# Fitting a helical minibinder to a cyclophilin-like domain

How can a protein grip a surface that mixes aromatic rings with small, polar loop residues? Rings offer nonpolar packing, while exposed backbone needs hydrogen-bond partners to replace the water it loses. This is the problem posed by a cyclophilin TM1367-like domain-containing protein from a Euryarchaeota archaeon.

Target sequence: MKLEISIDGVGPISAEIDETGTETVEELKKSLPLRSTVNRWGSEIYFYVDFKAPLENGARSEMKVGEIAYWPNGPAIAIFFGPTPASSDDKPMAASDCNVIGTVEASPDMLSGARDGASIKVKHI

Starting binder, 81 residues: QIDLSVFKDPKFKKKKKELRKDPKFKELAEENPDFAILLFSALQVKFSKSDEEFEKLVSEAEGNLSKDEFKEFIKIIKKAQ

Backbone model:
């Protein structure tokens, strides 16, 4: 499944979501299209969503550059593109365990332009 | 910006690993999403020695955390030295 993620100041990017049949991905599909606001946290952006899903098998806090994940504690969708305040090295680390749902097609340089409070829109394409 | 030299400090690295496994940390992080976000941000800024940014984060934590959450936040920050 492909999403278009439009971030003010960055422009549209795409994400490839793994259709594994999880509750997380099913709730995400039902929530689209959505609007939210960017929260910046080091080299991570996250935006709150209004759906709940449990932690899934393979949930983790250790992330890879370019991963998009669902953060149950928000609840929020997060995009990782470098180290965060939770990191212990140059790799991304979430504040707590997340369900990784796919990858974004955008460079860290592009995502670094996302400012705290920027408008974000997400739709299926 | 995150100061990458902070990641190499063994005390800071060890503290983060212990926190993620601590049942009290997990409880508060699940209760209030701001707890973990503000705590890790404050620890990072504390180790980078930016007193002005640290005071701003502590003030934000006081406004966004419950009294019990804030007490634990401060306790963790003081023990990180």
């Amino acid at each position: 499944m492909k999403l278009e993620i439009s971030i003010d100041g960055v422009g549209p990017i795409s994400a490839e979501i793994d259709e594994t049949g999880t509750e997380t991905v099913e709730e995400l599909k039902k929530s689209l299209p959505l609007r939210s606001t960017v929260n910046r946290w080091g080299s991570e952006i996250y935006f709150y969503v209004d759906f709940k899903a449990p932690l899934e098998n393979g949930a983790r806090s250790e992330m890879k550059v370019g991963e998009i994940a669902y953060w149950p504690n928000g609840p929020a969708i997060a995009i990782f593109f470098g180290p965060t305040p939770a990191s212990s090295d140059d790799k991304p680390m979430a504040a707590s365990d997340c369900n990784v749902i796919g990858t974004v097609e955008a460079s860290p340089d592009m995502l670094s332009g996302a400012r705290d409070g920027a408008s974000i829109k997400v739709k299926h394409i | 910006q995150i100061d990458l030299s902070v990641f190499k400090d063994p005390k800071f690295k060890k503290k983060k690993k212990e926190l993620r496994k601590d049942p009290k940390f997990k409880e508060l992080a699940e209760e209030n999403p701001d707890f973990a976000i503000l705590l890790f941000s404050a620890l990072q800024v504390k180790f980078s020695k930016s007193d002005e940014e640290f005071e701003k984060l502590v003030s934000e934590a006081e406004g966004n955390l419950s009294k019990d959450e804030f007490k634990e936040f401060i306790k963790i920050i003081k023990k990180a030295q």

Nothing here is measured in a laboratory: structures and outcomes alike come from a prediction model. Each candidate is built on the best design so far and compared with it.

## p.Ala29Gly

Problem: Should I prioritize p.Ala29Gly when choosing binders to make?

Solution: Yes; predicted binding rises. In binder helix 3, Ala29 forms a backbone hydrogen bond to target Asn73, which Gly29 only brushes in this model. Meanwhile, binder Arg20 gains a hydrogen bond to the backbone of target Ala95. Losing a methyl group may let the binder settle differently. The swap is kept.

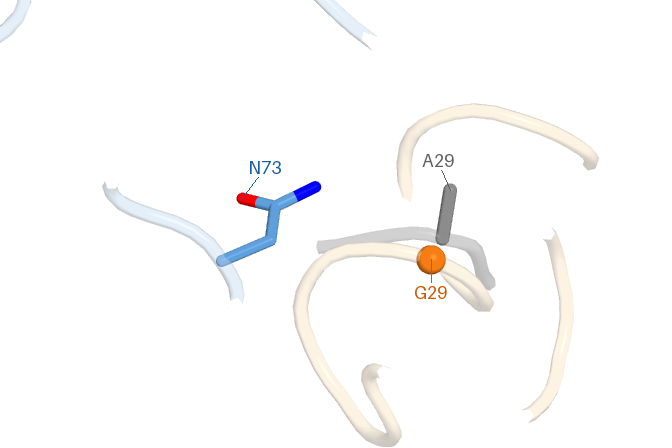
p.Ala29Gly beside target Asn73, with the old side chain gray, the new one orange and target residues blue. The close-ups each come from a single predicted structure, whose polar contacts are dashed; the text counts only contacts that most of the models share.

## p.Lys16Ile/p.Ala36Gly

Problem: State how p.Lys16Ile/p.Ala36Gly alters the interaction.

Solution: The predicted interaction is greatly enhanced. In binder helix 2, Lys16 packs against target Ala86 and hydrogen-bonds to the Ser87 backbone; Ile16 merely skims that loop. In helix 4, Gly36 keeps alanine's faint contact with target Trp41 but loses that with Ala95. Binder Lys13 gains a hydrogen bond to the backbone of target Ser88. Less crowding might help, but neither swap can be credited alone. Both are kept.

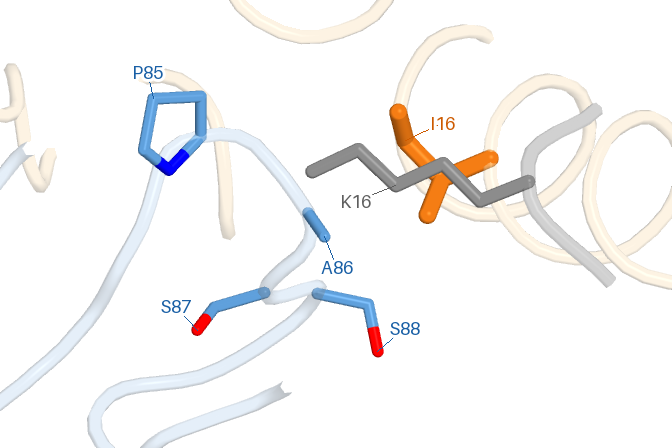
p.Lys16Ile with target Pro85, Ala86, Ser87 and Ser88.

## p.Phe40Arg

Problem: Does p.Phe40Arg favour binding or disfavour it?

Solution: The prediction strongly disfavours it. Phe40, in binder helix 4, nestles against target Trp41, Pro85, Ala86 and Ala95. With arginine, the binder cannot be placed reliably. This largely nonpolar patch probably suits a ring better than a charge. Phe40 stays.

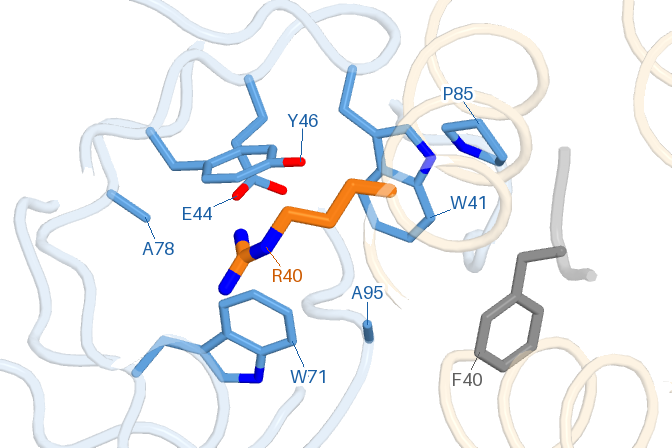
p.Phe40Arg laid onto the earlier design's pose, near target Trp41, Tyr46, Trp71, Pro85 and Ala95.

## p.Ile2Glu/p.Ile37Ser

Problem: Briefly, what is the expected effect of p.Ile2Glu/p.Ile37Ser?

Solution: It is expected to diminish binding greatly. Ile2, in a binder loop, rests on target Gly42, Pro83, Thr84 and Pro85; glutamate hardly reaches this patch. In helix 4, Ser37 retains isoleucine's packing and backbone hydrogen bond with target Trp41 but loses Tyr46 and Trp71. Both swaps shed nonpolar contact, so either could be responsible. Neither is kept.

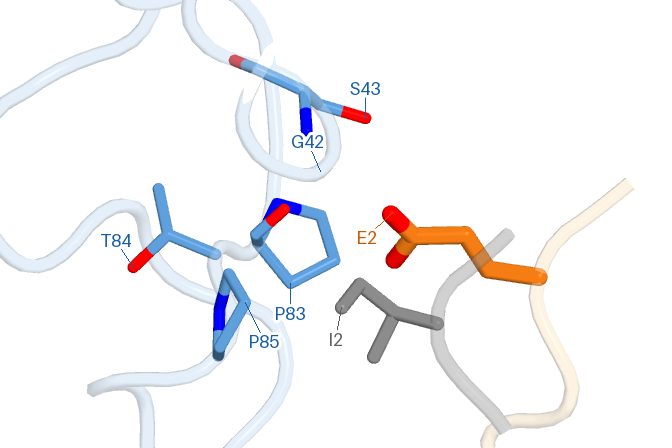
p.Ile2Glu with target Gly42, Ser43, Pro83, Thr84 and Pro85.

## p.Glu30Gln

Problem: Does p.Glu30Gln leave binding unchanged?

Solution: Yes, predicted binding is about the same. Position 30, in binder helix 3, only grazes target Asn73 as either acid or amide, so its charge seems unimportant. Glu30 stays.

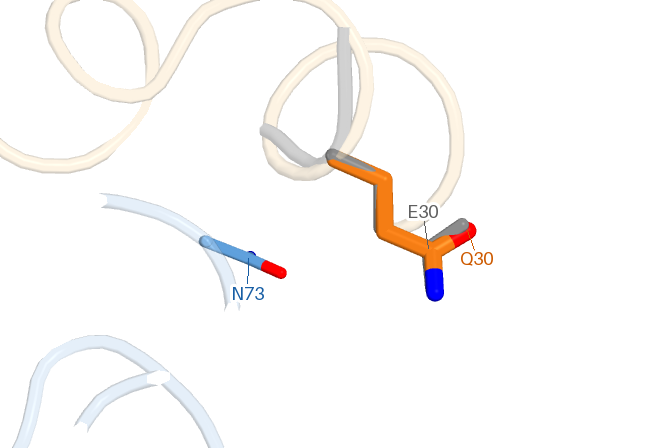
p.Glu30Gln beside target Asn73.

## p.Ile37Leu

Problem: Should I prioritize p.Ile37Leu?

Solution: There is no particular reason to; predicted binding hardly moves. Leucine preserves the packing against target Trp41, Tyr46 and Trp71 and the backbone hydrogen bond to Trp41. These rings apparently accept either branching pattern. Ile37 stays.

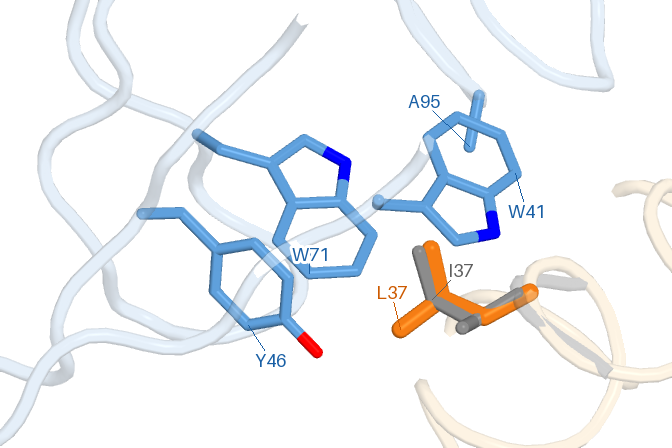
p.Ile37Leu with target Trp41, Tyr46, Trp71 and Ala95.

## p.Ile2Leu

Problem: State how p.Ile2Leu alters the interaction.

Solution: The predicted interaction is essentially unaltered. Leucine, similarly sized and nonpolar, covers the same target residues: Gly42, Pro83, Thr84 and Pro85. Binder Leu4 gains packing on target Pro83, while binder Phe7, Arg20 and Ser41 lose contacts, with no evident net effect. Ile2 stays.

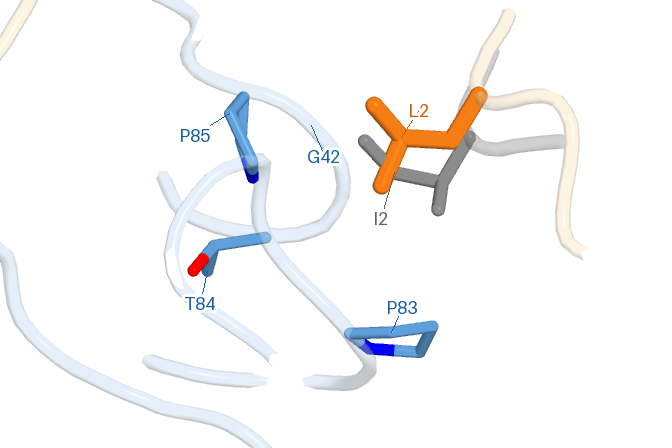
p.Ile2Leu with target Gly42, Pro83, Thr84 and Pro85.

## p.Asp34Tyr

Problem: Does p.Asp34Tyr favour binding or disfavour it?

Solution: Neither, the prediction suggests. Asp34, in binder helix 4, lies just within reach of target Tyr48, and Tyr34 finds no lasting partner. An added ring seemingly offers little without something to pack against. Asp34 stays.

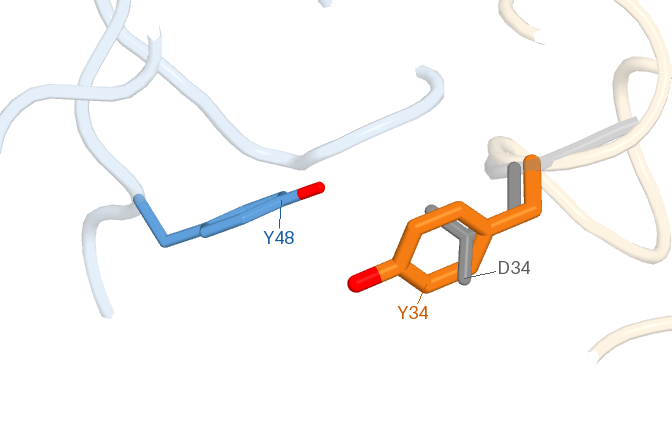
p.Asp34Tyr near target Tyr48.

## p.Ile2Leu/p.Phe12Ser

Problem: In short, what should I expect from p.Ile2Leu/p.Phe12Ser?

Solution: Expect much weaker binding. Leu2 keeps its packing and is neutral alone, which implicates p.Phe12Ser. Phe12, in binder helix 2, only skims target Pro85, Ser87 and Ser88, and serine loses even that. Binder Lys13 also trades its hydrogen bond to target Ser88 for packing. The ring may brace the binder against this loop. Neither swap is kept.

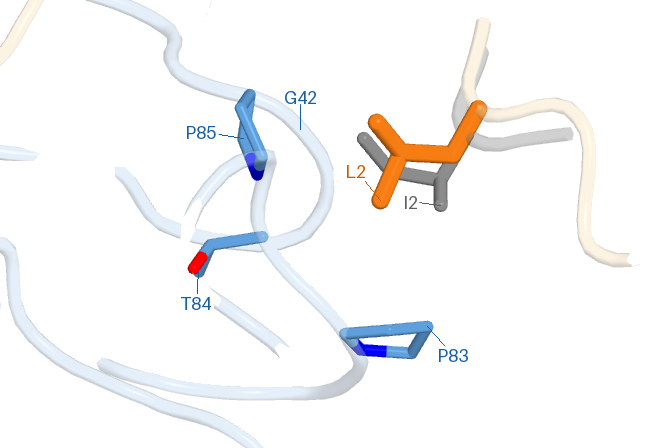
p.Ile2Leu in this candidate, with target Gly42, Pro83, Thr84 and Pro85.

## p.Lys13Ser

Problem: Does p.Lys13Ser leave binding unchanged?

Solution: No, predicted binding falls sharply. In binder helix 2, serine hydrogen-bonds to the backbone of target Ser88, as lysine does. Binder Ile16 and Lys17 now pack against that serine of the target, while binder Arg20 loses its bonds to the target's Ala94 and Ala95 backbone. Lysine's length or charge may matter, but the contacts do not settle why. Lys13 stays.

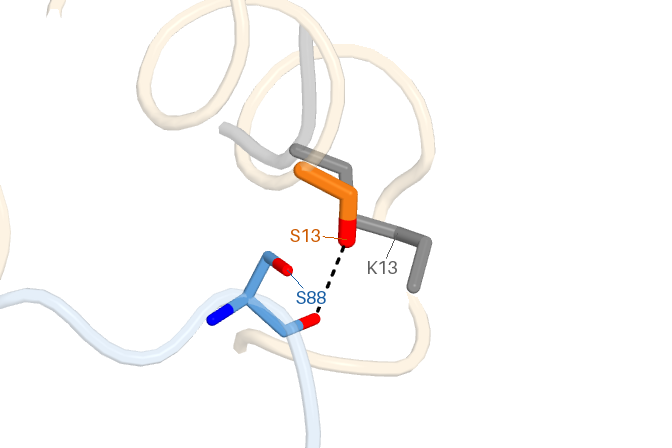
p.Lys13Ser beside target Ser88.

## p.Glu30Asn

Problem: Should I prioritize p.Glu30Asn?

Solution: Not especially; predicted binding is much the same. The shorter amide gains a hydrogen bond to target Asn73, while binder Arg20 loses its bond to target Ala95. An interface hydrogen bond may simply replace one to water. Glu30 stays.

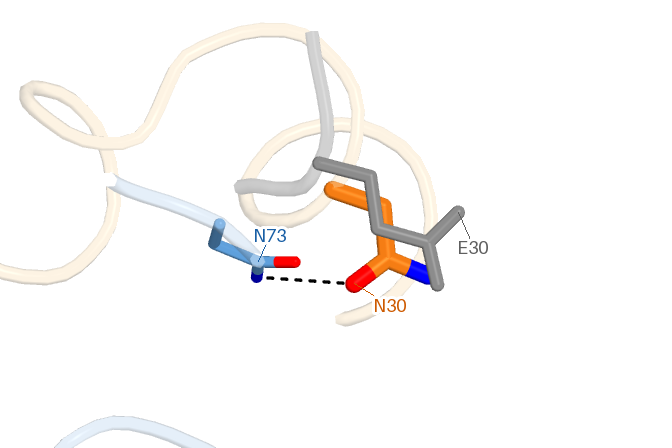
p.Glu30Asn beside target Asn73.

## p.Glu30Asn/p.Gln44Arg

Problem: State how p.Glu30Asn/p.Gln44Arg alters the interaction.

Solution: The predicted interaction is greatly diminished. Asn30 again bonds to target Asn73 and is neutral alone, pointing to p.Gln44Arg in binder helix 4. Arginine packs against target Pro85 as glutamine does, but binder Lys13 loses its bond to target Ser88. Extra length or charge may disturb the fit along this loop. Neither swap is kept.

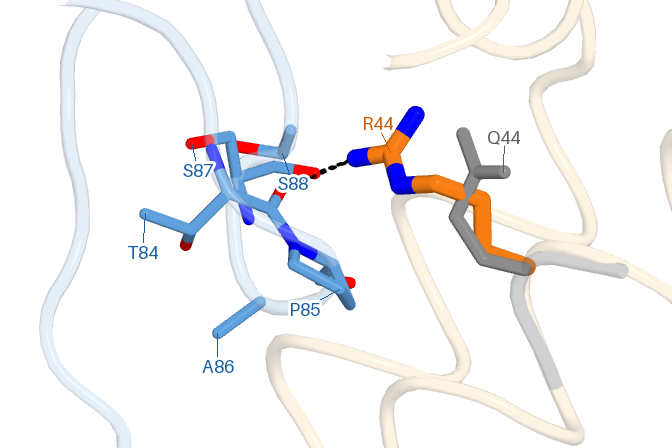
p.Gln44Arg with target Thr84, Pro85, Ala86, Ser87 and Ser88.

## p.Arg20Trp/p.Gly29Glu

Problem: Does p.Arg20Trp/p.Gly29Glu favour binding or disfavour it?

Solution: It strongly disfavours predicted binding. Arg20, in binder helix 2, packs against target Met93 and hydrogen-bonds to Ser61 and the Ala94 and Ala95 backbone. Binder Gly29 makes a backbone hydrogen bond to target Asn73 in the best design so far. The candidate yields no trustworthy arrangement, so its contacts are unknown. Either the broad indole or the added acid could fit poorly. Neither is kept.

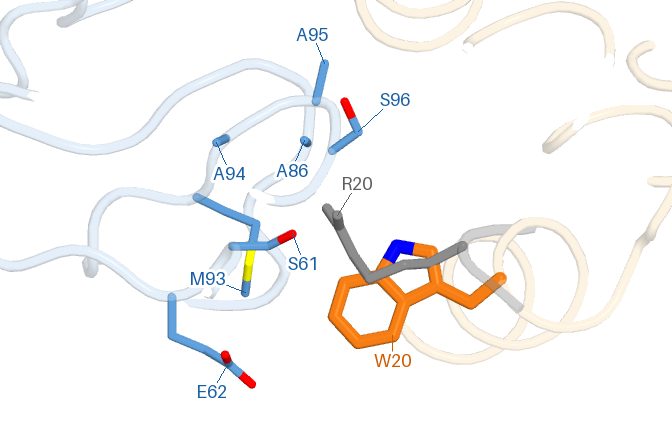
p.Arg20Trp laid onto the earlier design's pose, near target Ser61, Met93, Ala94 and Ala95.

## p.Arg20His

Problem: For my report, what is the expected effect of p.Arg20His?

Solution: It is expected to enhance binding. Histidine still packs against target Met93, but exchanges arginine's hydrogen bonds for one to the backbone of target Ala86. Binder Ile16 and Lys17 gain packing on target Ser88. The compact polar ring may suit this gap better than a long, charged chain. The swap is kept.

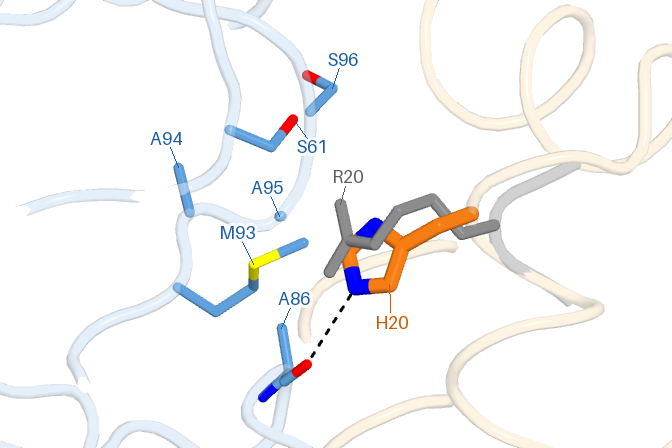
p.Arg20His with target Ser61, Ala86, Met93, Ala94 and Ala95.

## p.Gly29Ser/p.Gly36Ile

Problem: Does p.Gly29Ser/p.Gly36Ile leave binding unchanged?

Solution: No, predicted binding goes down. Binder Ser29 loses glycine's backbone hydrogen bond to target Asn73. Binder Ile36 packs against target Trp71 and Ala95, where glycine only brushes Trp41. Added bulk at either position may hinder close approach despite the new packing. Both glycines stay.

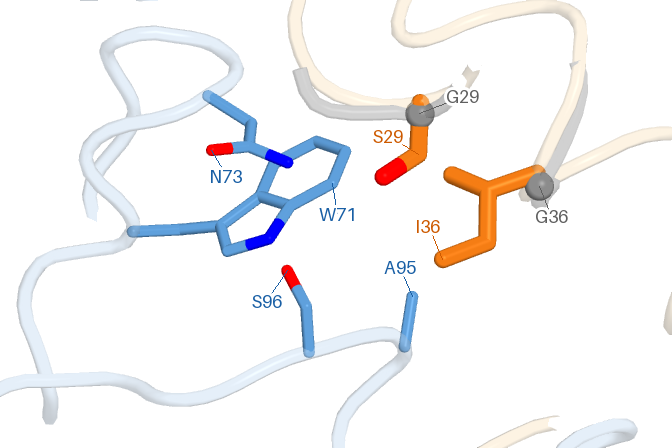
p.Gly29Ser/p.Gly36Ile with target Trp71, Asn73, Ala95 and Ser96.

## p.Ile2Leu/p.Gln44Arg

Problem: Should I prioritize p.Ile2Leu/p.Gln44Arg?

Solution: No; predicted binding falls. Leu2 retains isoleucine's contacts, Arg44 still meets target Pro85, and binder Leu4 gains target Pro83, so the contacts do not explain the decline. Since p.Ile2Leu is neutral on an earlier design and Arg44 appears in another weakened candidate, arginine is the likelier cause. Neither swap is kept.

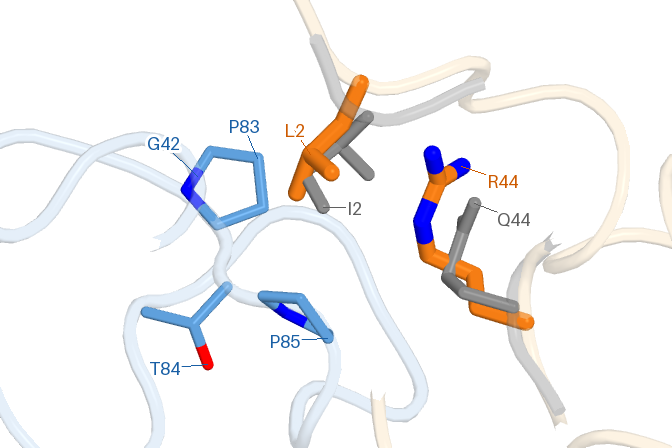
p.Ile2Leu/p.Gln44Arg with target Gly42, Pro83, Thr84 and Pro85.

## p.Gly29Ala/p.Lys67Pro

Problem: State how p.Gly29Ala/p.Lys67Pro alters the interaction.

Solution: The predicted interaction is much diminished. Binder Ala29 loses hold of target Asn73. Lys67, in binder helix 6, has no persistent target partner, yet Pro67 packs against target Tyr48, Trp71 and Gly74, suggesting a different binding arrangement. Proline can disrupt helices, and alanine reverses an earlier gain, so both may contribute. Neither is kept.

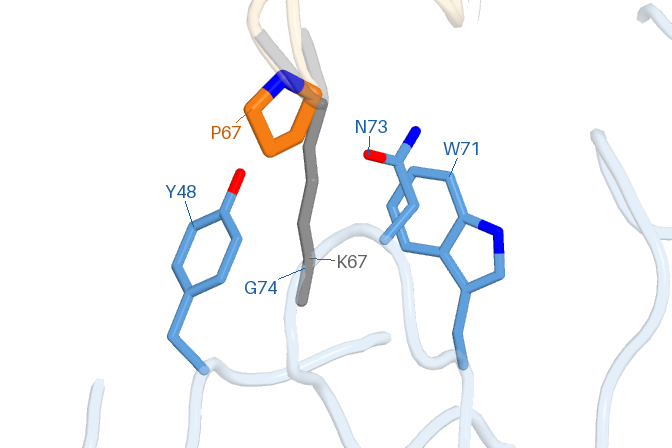
p.Lys67Pro with the old binder laid onto the new pose, near target Tyr48, Trp71, Asn73 and Gly74.

## What this target wants

The best design overall carries p.Lys16Ile/p.Arg20His/p.Ala29Gly/p.Ala36Gly. It is predicted to bind far better than the starting binder, with a confidently modelled interface.

Final sequence: QIDLSVFKDPKFKKKIKELHKDPKFKELGEENPDFGILLFSALQVKFSKSDEEFEKLVSEAEGNLSKDEFKEFIKIIKKAQ

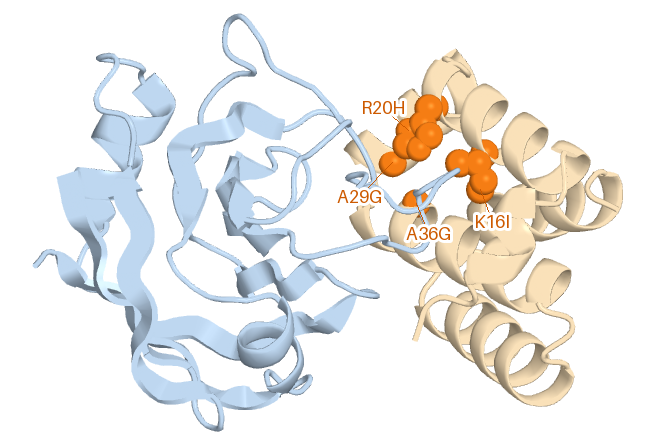
The final complex, with the target pale blue, the binder pale orange and side chains differing from the start as orange spheres.

The predictions favour a nonpolar centre: binder Phe40 against target Trp41 and Pro85, and isoleucine or leucine at binder position 37 against the target's aromatic rings. Binder position 2 likewise accepts either isomer beside the target's prolines. Binder Phe7, Pro33 and Ser41 also contribute contacts, though no swap tests them.

Along the target's loops, the predictions favour binder Lys13 and His20 bonding to exposed backbone, with Phe12 as likely support and Gln44 beside target Pro85. They favour glycine at binder position 29, and Ile16 with Gly36 as a pair. Binder positions 30 and 34 tolerate the swaps tried.

They argue against arginine at binder position 40 and probably 44, and against serine at 13 and probably 12. Less certainly, because the swaps come in pairs, they discourage polar residues at 2 and 37, tryptophan at 20, bulk at 36 and proline at 67.